Client: What is the starting design, and how does it sit on its target?

The target, an Adenylyl/Guanylyl and SMODS C-terminal sensor domain-containing protein from an unclassified Streptomyces, or possibly one domain of it: MRINAQVLPKSGFRHGPLRRLRRVSVLQSLRFTITTDVPEPYDLYWKIRNRGPEAAALDQLRGEIIFDEDRSRIRKESTSWKGQHYVEVYIVKNGRVLATDHHDVVIS

The starting antibody Fv: VH: QVQLVQSGAEVKKPGSSVKVSCKASGGTLSYYAVSWVRQAPGQGLEWMGGISPRYGTTNYAQKFQGRVTITADESTSTAYMELSSLRSEDTAVYYCARSFQYSAGSPGYWDFSFRIWGQGTTVTVSS VL: QSALTQPASVSASPGQSITISCTGTSSEIGDYNLVSWYQQHPGKAPKLLIFDDDQRSSGVSHRFSGSKSGNTASLTISGLQAEDEADYYCASSVDGKTLVFGTGTKVTVL

Backbone model:
């Protein structure tokens, strides 16, 4: 199970796989997808965690788990606060977690 | 599976108002933005505005500013669009559509890829 | 508010390829505005085909592809089939807060 994070184009900024870029600027966009060998059907959950002093000062230290209701296997986010954030994903089938992954999101 | 179910057809007189509902069935509006898009007979799609139900943040197309009011009730997973001072040219099918609300971003910035659409509500304005 | 410009209609025979253009100003369509494409059959709600300029929505045939160059986005339908006869709309998120649709293109399969 693997999270893929793509930094989307913006004037004056690099774009492409976040693993290659290592970091992303504020005011950009991210698209998260997954690669898995777990066969459908399954439920997918995203966890998006904001961290760091800027997010804390704005009461944006989120860690909520978000169900992939659309079954798109895609989650899109914007970059608003500098810090070392992360995204996690969970594959659930028959009430059991079958796969997980974690991807750091460094916003500078 | 998630569906957006809209209220039924309306026939209205010029100068009145209409309020259309859009309920998420089998899902929620948390972490989503709900937009309203209309289509006059034989015409194209026109974005009117939208709301983030979790945060209450609204965005409106300039053409509709002052005539449209978009509201939501996150607890019932229902969004509403009210159009006032109706004219005959407001005769159209009105769709609601759902896209991602960024959970890590500013509440006023939205993904505008509409992955789920309501069935449409026909509003006819005639004298 | 101006709509994005699309051709009013395009027609071709089954098996052929067509391309639908969507043109705006640099502030409406450029490297930094994400374009989506929708298919609409008569009497139906629109269906998302392409998002983020070139990404296929789940369940959409690989015969559909999107691209963008300068102020023009394009939808290409290869191997045209009878069920592709529909109206097609582009849309752009101009400022991350508002959206503009294209004028729409009627595709006819001959």
């Amino acid at each position: 199970m693997r999270i893929n994070a793509q930094v989307l184009p913006k004037s004056g900024f690099r774009h492409g796989p976040l693993r290659r870029l290592r970091r992303v600027s504020v005011l950009q966009s991210l698209r998260f997808t997954i690669t898995t060998d777990v066969p459908e059907p399954y439920d997918l959950y995203w966890k998006i965690r904001n961290r760091g002093p800027e997010a804390a000062a704005l009461d944006q230290l989120r860690g909520e788990i978000i169900f992939d209701e659309d079954r798109s296997r895609i989650r899109k986010e914007s970059t608003s606060w500098k810090g070392q954030h992360y995204v996690e994903v969970y594959i659930v089938k028959n009430g059991r977690v079958l796969a997980t992954d974690h991807h750091d999101v460094v916003i500078s | 599976q998630v569906q957006l179910v809209q209220s039924g057809a309306e026939v209205k007189k010029p100068g009145s108002s209409v309020k259309v509902s859009c309920k998420a069935s089998g899902g929620t509006l948390s972490y989503y933005a709900v937009s309203w898009v209309r289509q006059a007979p034989g015409q194209g799609l026109e974005w009117m505005g939208g709301i983030s139900p979790r945060y209450g943040t609204t965005n409106y197309a300039q053409k509709f500013q002052g005539r449209v009011t978009i509201t939501a009730d996150e607890s019932t997973s229902t969004a509403y669009m009210e159009l006032s001072s109706l004219r005959s040219e407001d005769t159209a099918v009105y769709y609601c559509a759902r896209s991602f609300q960024y959970s890590a971003g500013s509440p006023g910035y939205w993904d505008f890829s509409f992955r789920i659409w309501g069935q449409g509500t026909t509003v006819t304005v005639s004298s | 508010q101006s709509a994005l410009t699309q051709p009013a209609s395009v027609s071709a025979s089954p098996g052929q390829s067509i391309t639908i253009s969507c043109t705006g100003t640099s502030s409406e369509i450029g490297d930094y505005n994400l374009v989506s494409w929708y298919q609409q059959h008569p009497g139906k709600a629109p269906k998302l085909l392409i998002f983020d300029d070139d990404q296929r929505s789940s369940g959409v045939s690989h015969r559909f592809s999107g691209s963008k160059s300068g102020n023009t986005a394009s939808l290409t339908i290869s191997g045209l089939q009878a069920e592709d006869e529909a109206d097609y709309y582009c849309a752009s998120s101009v400022d991350g807060k508002t959206l503009v649709f294209g004028t729409g293109t009627k595709v006819t399969v001959l």

Consultant: Every structure and outcome here is a computed prediction of the interface, not a measurement. Numbering runs sequentially along each chain.

Heavy-chain CDR-H3 lies along the target's Arg75 to Ser78 strand, and heavy-chain Arg54 and Arg98 pair with acidic target loop residues. The light chain reaches target Lys10, Ser11, Arg31, Ile74 and Lys76. Each step is compared with the parent sequence, the best design so far.

Client: Light-chain Tyr32Glu: good idea or bad idea for binding?

Consultant: Good idea; predicted affinity rises. The CDR-L1 tyrosine rests against target Lys10 and Ser11. Glutamate keeps the Lys10 contact and hydrogen-bonds to the Ser11 backbone, and its charge plausibly suits the nearby lysine. The change is carried forward.

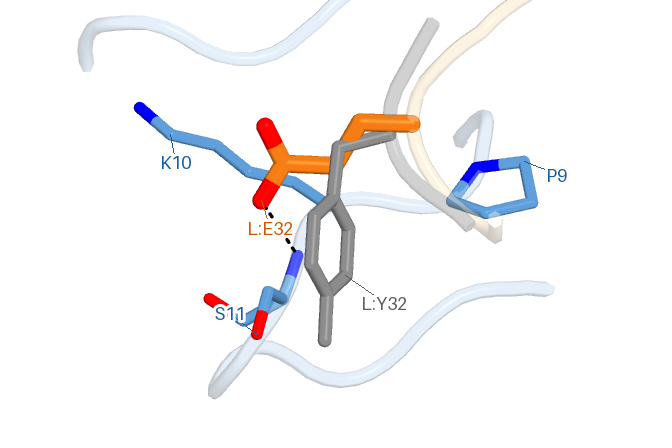
Light-chain Tyr32Glu beside target Lys10 and Ser11, with the old side chain gray, the new one orange and target residues blue. Here and below, any dashes link polar atoms that lie close in one sampled model; the description keeps to bonds found in a majority of the models.

Client: Should heavy-chain Phe100Thr bind worse than the parent sequence?

Consultant: Yes, it is predicted to bind far worse. This CDR-H3 ring lies against target Ile74, Arg75 and Lys76, whereas threonine only grazes Asp70 and Ser72. It is probably too small to cover that surface.

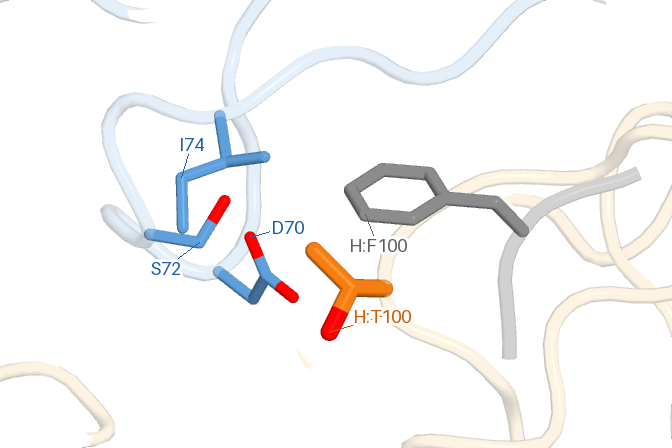
Heavy-chain Phe100Thr near target Asp70, Ser72 and Ile74, with the old binder overlaid on the new pose.

Client: Does heavy-chain Tyr31Arg undermine what the parent sequence does well?

Consultant: No, it keeps pace in the prediction. Like the CDR-H1 tyrosine, arginine touches target Ile66, and it adds a salt bridge to Glu64. But heavy-chain Arg54 loses its own bridge there, and the new charge sits near target Arg62 and Arg75, so the effects may cancel. The parent sequence stays.

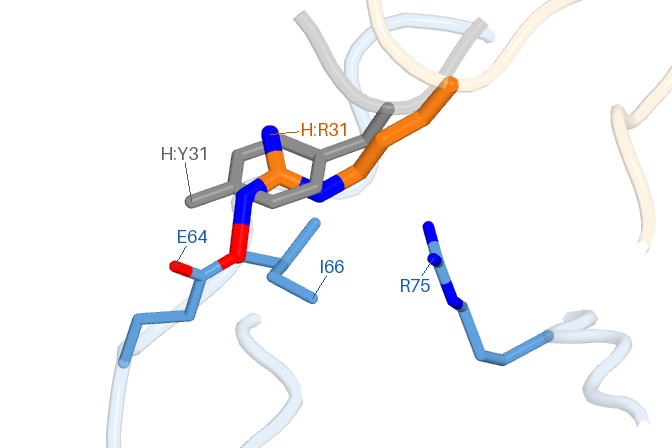
Heavy-chain Tyr31Arg among target Glu64, Ile66 and Arg75.

Client: Is heavy-chain Arg115Asn + light-chain Leu34Tyr neutral for binding?

Consultant: No, it is predicted to be detrimental. In CDR-L1, tyrosine improves on leucine's glancing contacts, meeting target Leu8 and hydrogen-bonding to the Pro9 backbone. In CDR-H3, asparagine trades arginine's contact with target Ser72 for a hydrogen bond to Asp70, while heavy-chain Arg98 and Ile116 lose hold of Asp70. That disruption may be the cost, but this step cannot separate the changes.

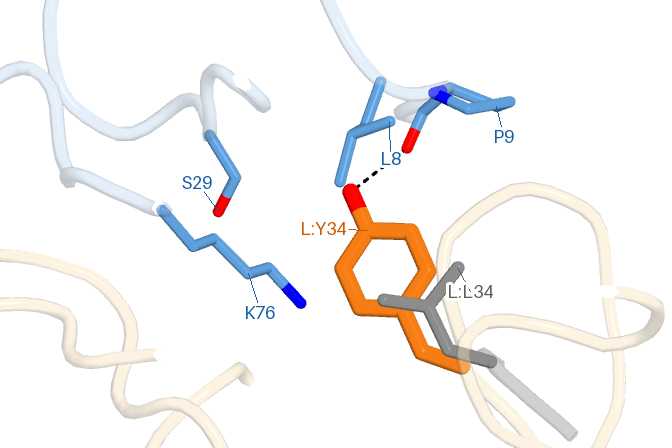
Light-chain Leu34Tyr near target Leu8, Pro9 and Ser29.

Client: Classify binding with heavy-chain Asp111Asn + Ile116Tyr as increased, decreased or unchanged.

Consultant: Sharply decreased in the prediction, with no reliable placement on the target. In the parent's CDR-H3, Asp111 forms a salt bridge with target Lys76, and Ile116 touches target Asp70. Lost charge, added bulk or both could be responsible.

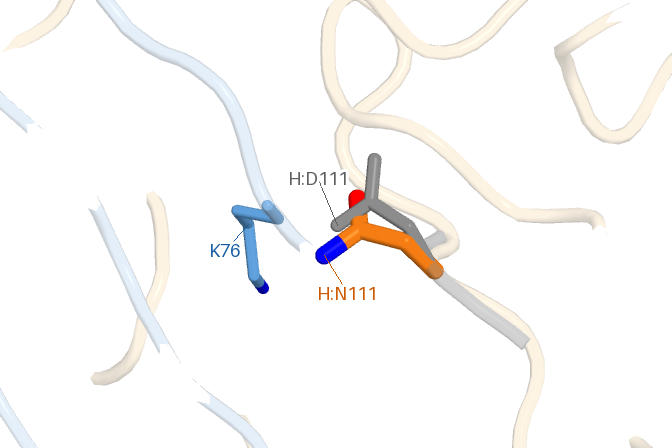
Heavy-chain Asp111Asn near target Lys76, with the variant overlaid on the earlier pose.

Client: Is light-chain Asp52Phe a good idea or a bad one?

Consultant: Bad idea; predicted binding drops steeply, and the pose becomes uncertain. This CDR-L2 aspartate bridges target Arg31 and Lys76. A bulky neutral ring cannot form those salt bridges, which likely explains the loss.

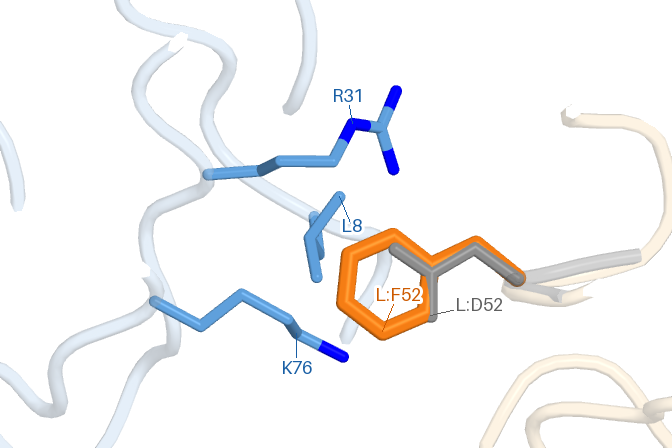
Light-chain Asp52Phe near target Arg31 and Lys76, with the variant overlaid on the earlier pose.

Client: Would you expect heavy-chain Tyr31Ile + light-chain Leu34Ile to bind worse than the parent sequence?

Consultant: Yes, I expect worse. The heavy-chain isoleucine keeps target Ile66 but gives up Glu64, which both tyrosine and arginine reach. The light-chain isoleucine loses even leucine's faint touch on target Leu8 and Lys76. Either could contribute.

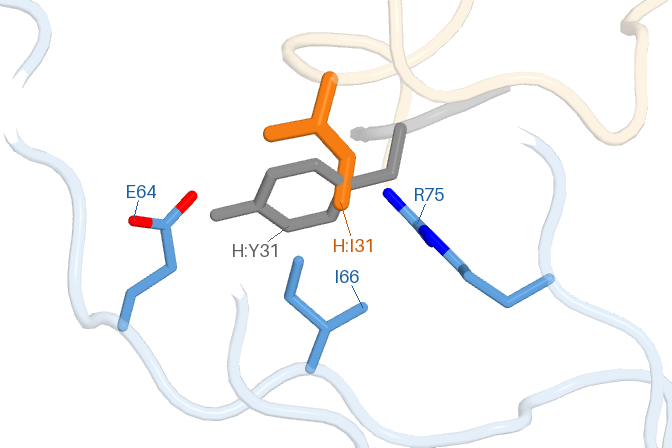
Heavy-chain Tyr31Ile near target Glu64, Ile66 and Arg75.

Client: Does heavy-chain Tyr102Gln + Ala104Gly undermine the parent sequence?

Consultant: No, it builds on it, with better predicted binding. Both CDR-H3 positions actually lose contacts: glutamine keeps target Lys76 but not Glu77 or Ser78, and glycine gives up Trp81. However, neighboring heavy-chain Gln101 now hydrogen-bonds to target Arg75 and the Phe67 backbone. Smaller residues may let the loop settle differently, though neither change can take sole credit. Both are carried forward.

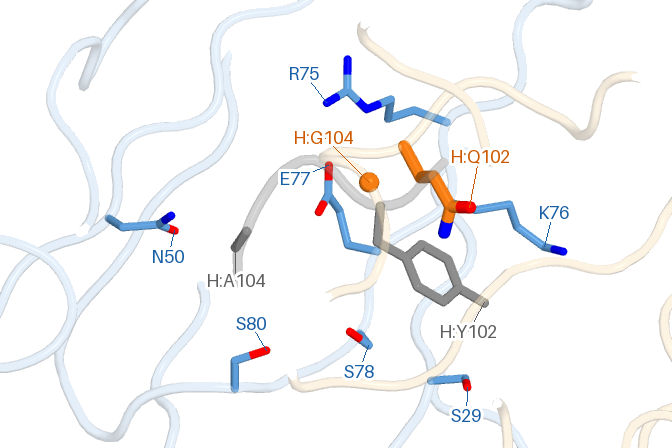
Heavy-chain Tyr102Gln + Ala104Gly along target Arg75 to Ser78.

Client: Is light-chain Leu34Ser a neutral change?

Consultant: Yes, predicted binding holds about steady. Leucine now touches target Leu8, while serine makes no lasting contact, so leucine seems to contribute little. The parent sequence stays.

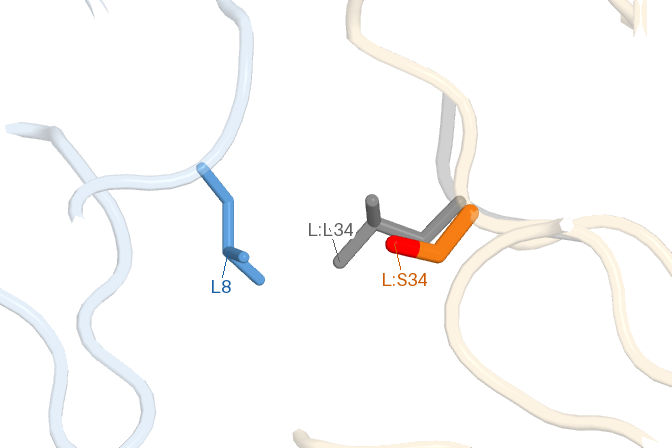
Light-chain Leu34Ser near target Leu8.

Client: With heavy-chain Phe100Thr + Ser103Arg, is binding increased, decreased or unchanged?

Consultant: Decreased, by prediction. Threonine again forfeits the ring's packing. At CDR-H3 position 103, arginine replaces serine's hydrogen bonds to target Arg75 and Glu77 with a salt bridge to Glu64, but approaches the like-charged Arg62. Heavy-chain Gln101 also loses its new bonds. Since Phe100Thr alone is costly on an earlier parent, arginine's own effect remains unclear.

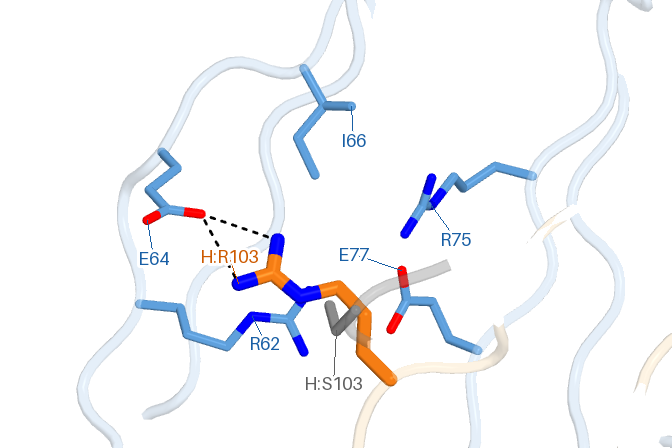
Heavy-chain Ser103Arg among target Arg62, Glu64, Arg75 and Glu77.

Client: What about light-chain Asp52Lys, good idea or bad?

Consultant: Bad idea; predicted binding falls sharply, and no dependable pose emerges. Lysine would put positive charge where aspartate pairs with target Arg31 and Lys76. Together with the phenylalanine result, this suggests the negative charge matters.

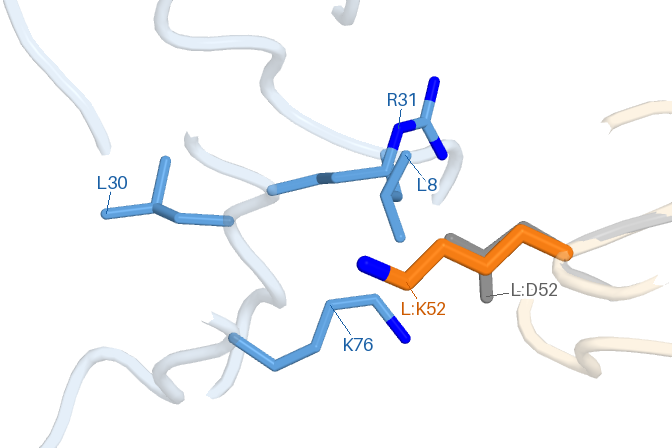
Light-chain Asp52Lys near target Arg31 and Lys76, with the variant overlaid on the earlier pose.

Client: Should heavy-chain Ser103Leu + light-chain Phe51Asn bind worse than the parent sequence?

Consultant: Yes, far worse in the prediction. Leucine nestles among target Ile48, Arg62, Ile66 and Arg75, but cannot make serine's side-chain hydrogen bonds to Arg75 and Glu77. Asparagine loses the framework phenylalanine's contact with target Ile74. Either loss could matter.

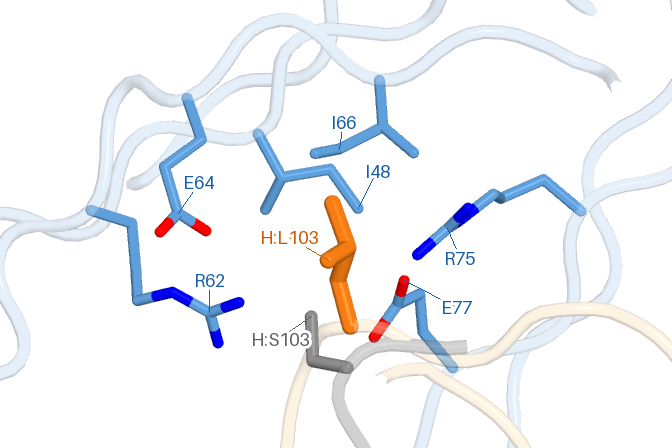
Heavy-chain Ser103Leu among target Ile48, Arg62, Ile66, Arg75 and Glu77.

Client: Does light-chain Leu34Tyr on its own undermine the parent sequence?

Consultant: No, it improves predicted binding. Leucine reaches only target Leu8. Tyrosine spans Leu8, Pro9 and Ser29 and hydrogen-bonds to the Pro9 backbone, so its longer reach and hydroxyl seem useful. That points to heavy-chain Arg115Asn as the problem in the earlier pairing, although the parent differs. The tyrosine is carried forward.

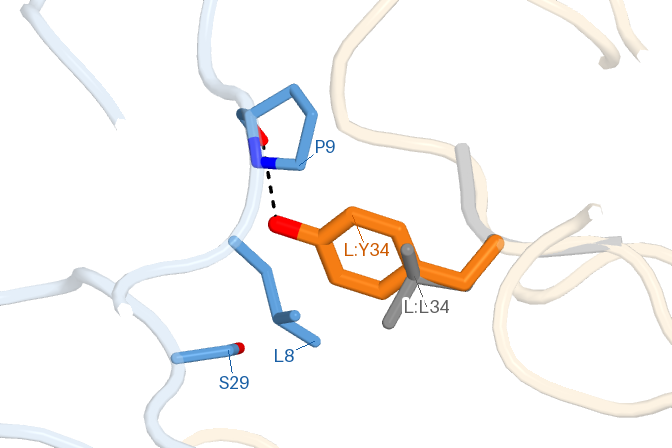
Light-chain Leu34Tyr beside target Leu8, Pro9 and Ser29.

Client: Is heavy-chain Tyr31Arg + Gln101Pro neutral for binding?

Consultant: No, it is predicted to be highly detrimental. Arginine swaps tyrosine's hydrogen bond to target Glu64 for a salt bridge. Proline merely brushes the target, losing glutamine's bonds to Arg75 and the Phe67 and Lys76 backbones. It lacks both a polar side chain and a backbone NH. With Tyr31Arg roughly neutral earlier, proline is the likelier cause.

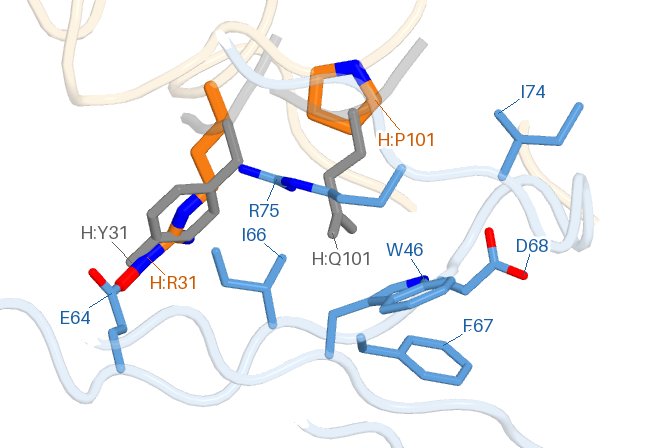
Heavy-chain Tyr31Arg + Gln101Pro near target Glu64, Ile66, Phe67 and Arg75.

Client: How would you classify the effect of light-chain Glu32Tyr on binding?

Consultant: Predicted binding is decreased. The restored tyrosine still touches target Lys10 but loses the hydrogen bond to the Ser11 backbone, supporting glutamate's advantage here.

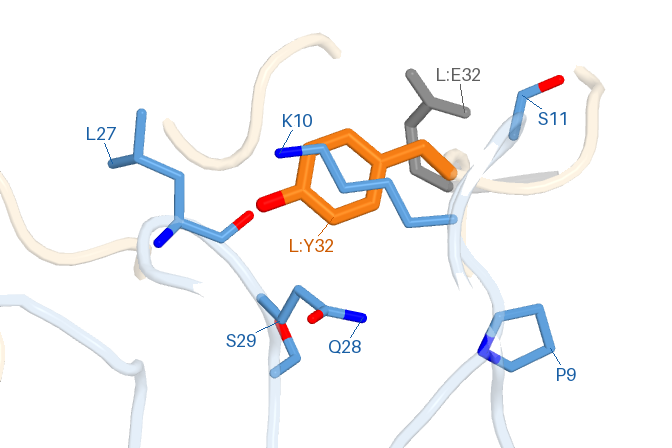
Light-chain Glu32Tyr near target Lys10 and Ser11.

Client: Which design is best overall?

Consultant: The one with heavy-chain Tyr102Gln + Ala104Gly and light-chain Tyr32Glu + Leu34Tyr. It is predicted to bind far better than the start, with a confidently modelled interface.

Its sequence: VH: QVQLVQSGAEVKKPGSSVKVSCKASGGTLSYYAVSWVRQAPGQGLEWMGGISPRYGTTNYAQKFQGRVTITADESTSTAYMELSSLRSEDTAVYYCARSFQQSGGSPGYWDFSFRIWGQGTTVTVSS VL: QSALTQPASVSASPGQSITISCTGTSSEIGDENYVSWYQQHPGKAPKLLIFDDDQRSSGVSHRFSGSKSGNTASLTISGLQAEDEADYYCASSVDGKTLVFGTGTKVTVL

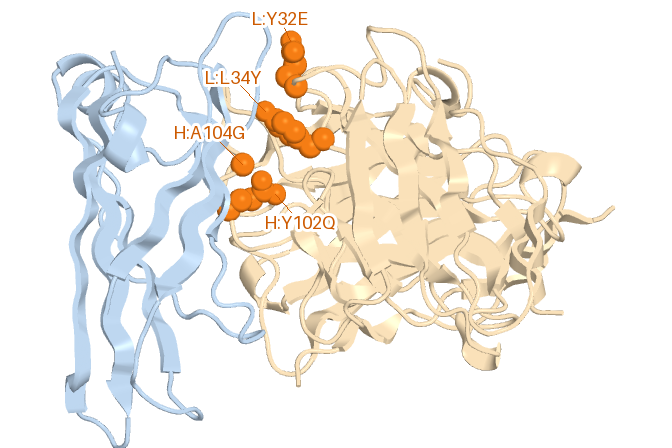
The final complex, with the target pale blue, the binder pale orange and side chains that differ from the start as orange spheres.

Client: So what does this target want from a binder?

Consultant: The predictions favor acidic residues facing its basic ones: light-chain Asp52 at target Arg31 and Lys76, light-chain Glu32 near Lys10, and probably heavy-chain Asp111 at Lys76. For the target's acidic Glu69 and Asp70, they suggest keeping heavy-chain Arg98 and Arg115.

They favor aromatic rings at heavy-chain 100, over target Ile74 and Lys76, and at light-chain 34, where tyrosine also bonds to the Pro9 backbone. Along the target's Arg75 to Glu77 strand, they point to hydrogen-bonding heavy-chain Gln101 and Ser103, with Gln102 and Gly104 kept as a pair. Heavy-chain 31 accepts tyrosine or arginine, both reaching target Glu64.

They most clearly disfavor replacing the acid at light-chain 52, shrinking heavy-chain Phe100 and, probably, putting proline at heavy-chain 101.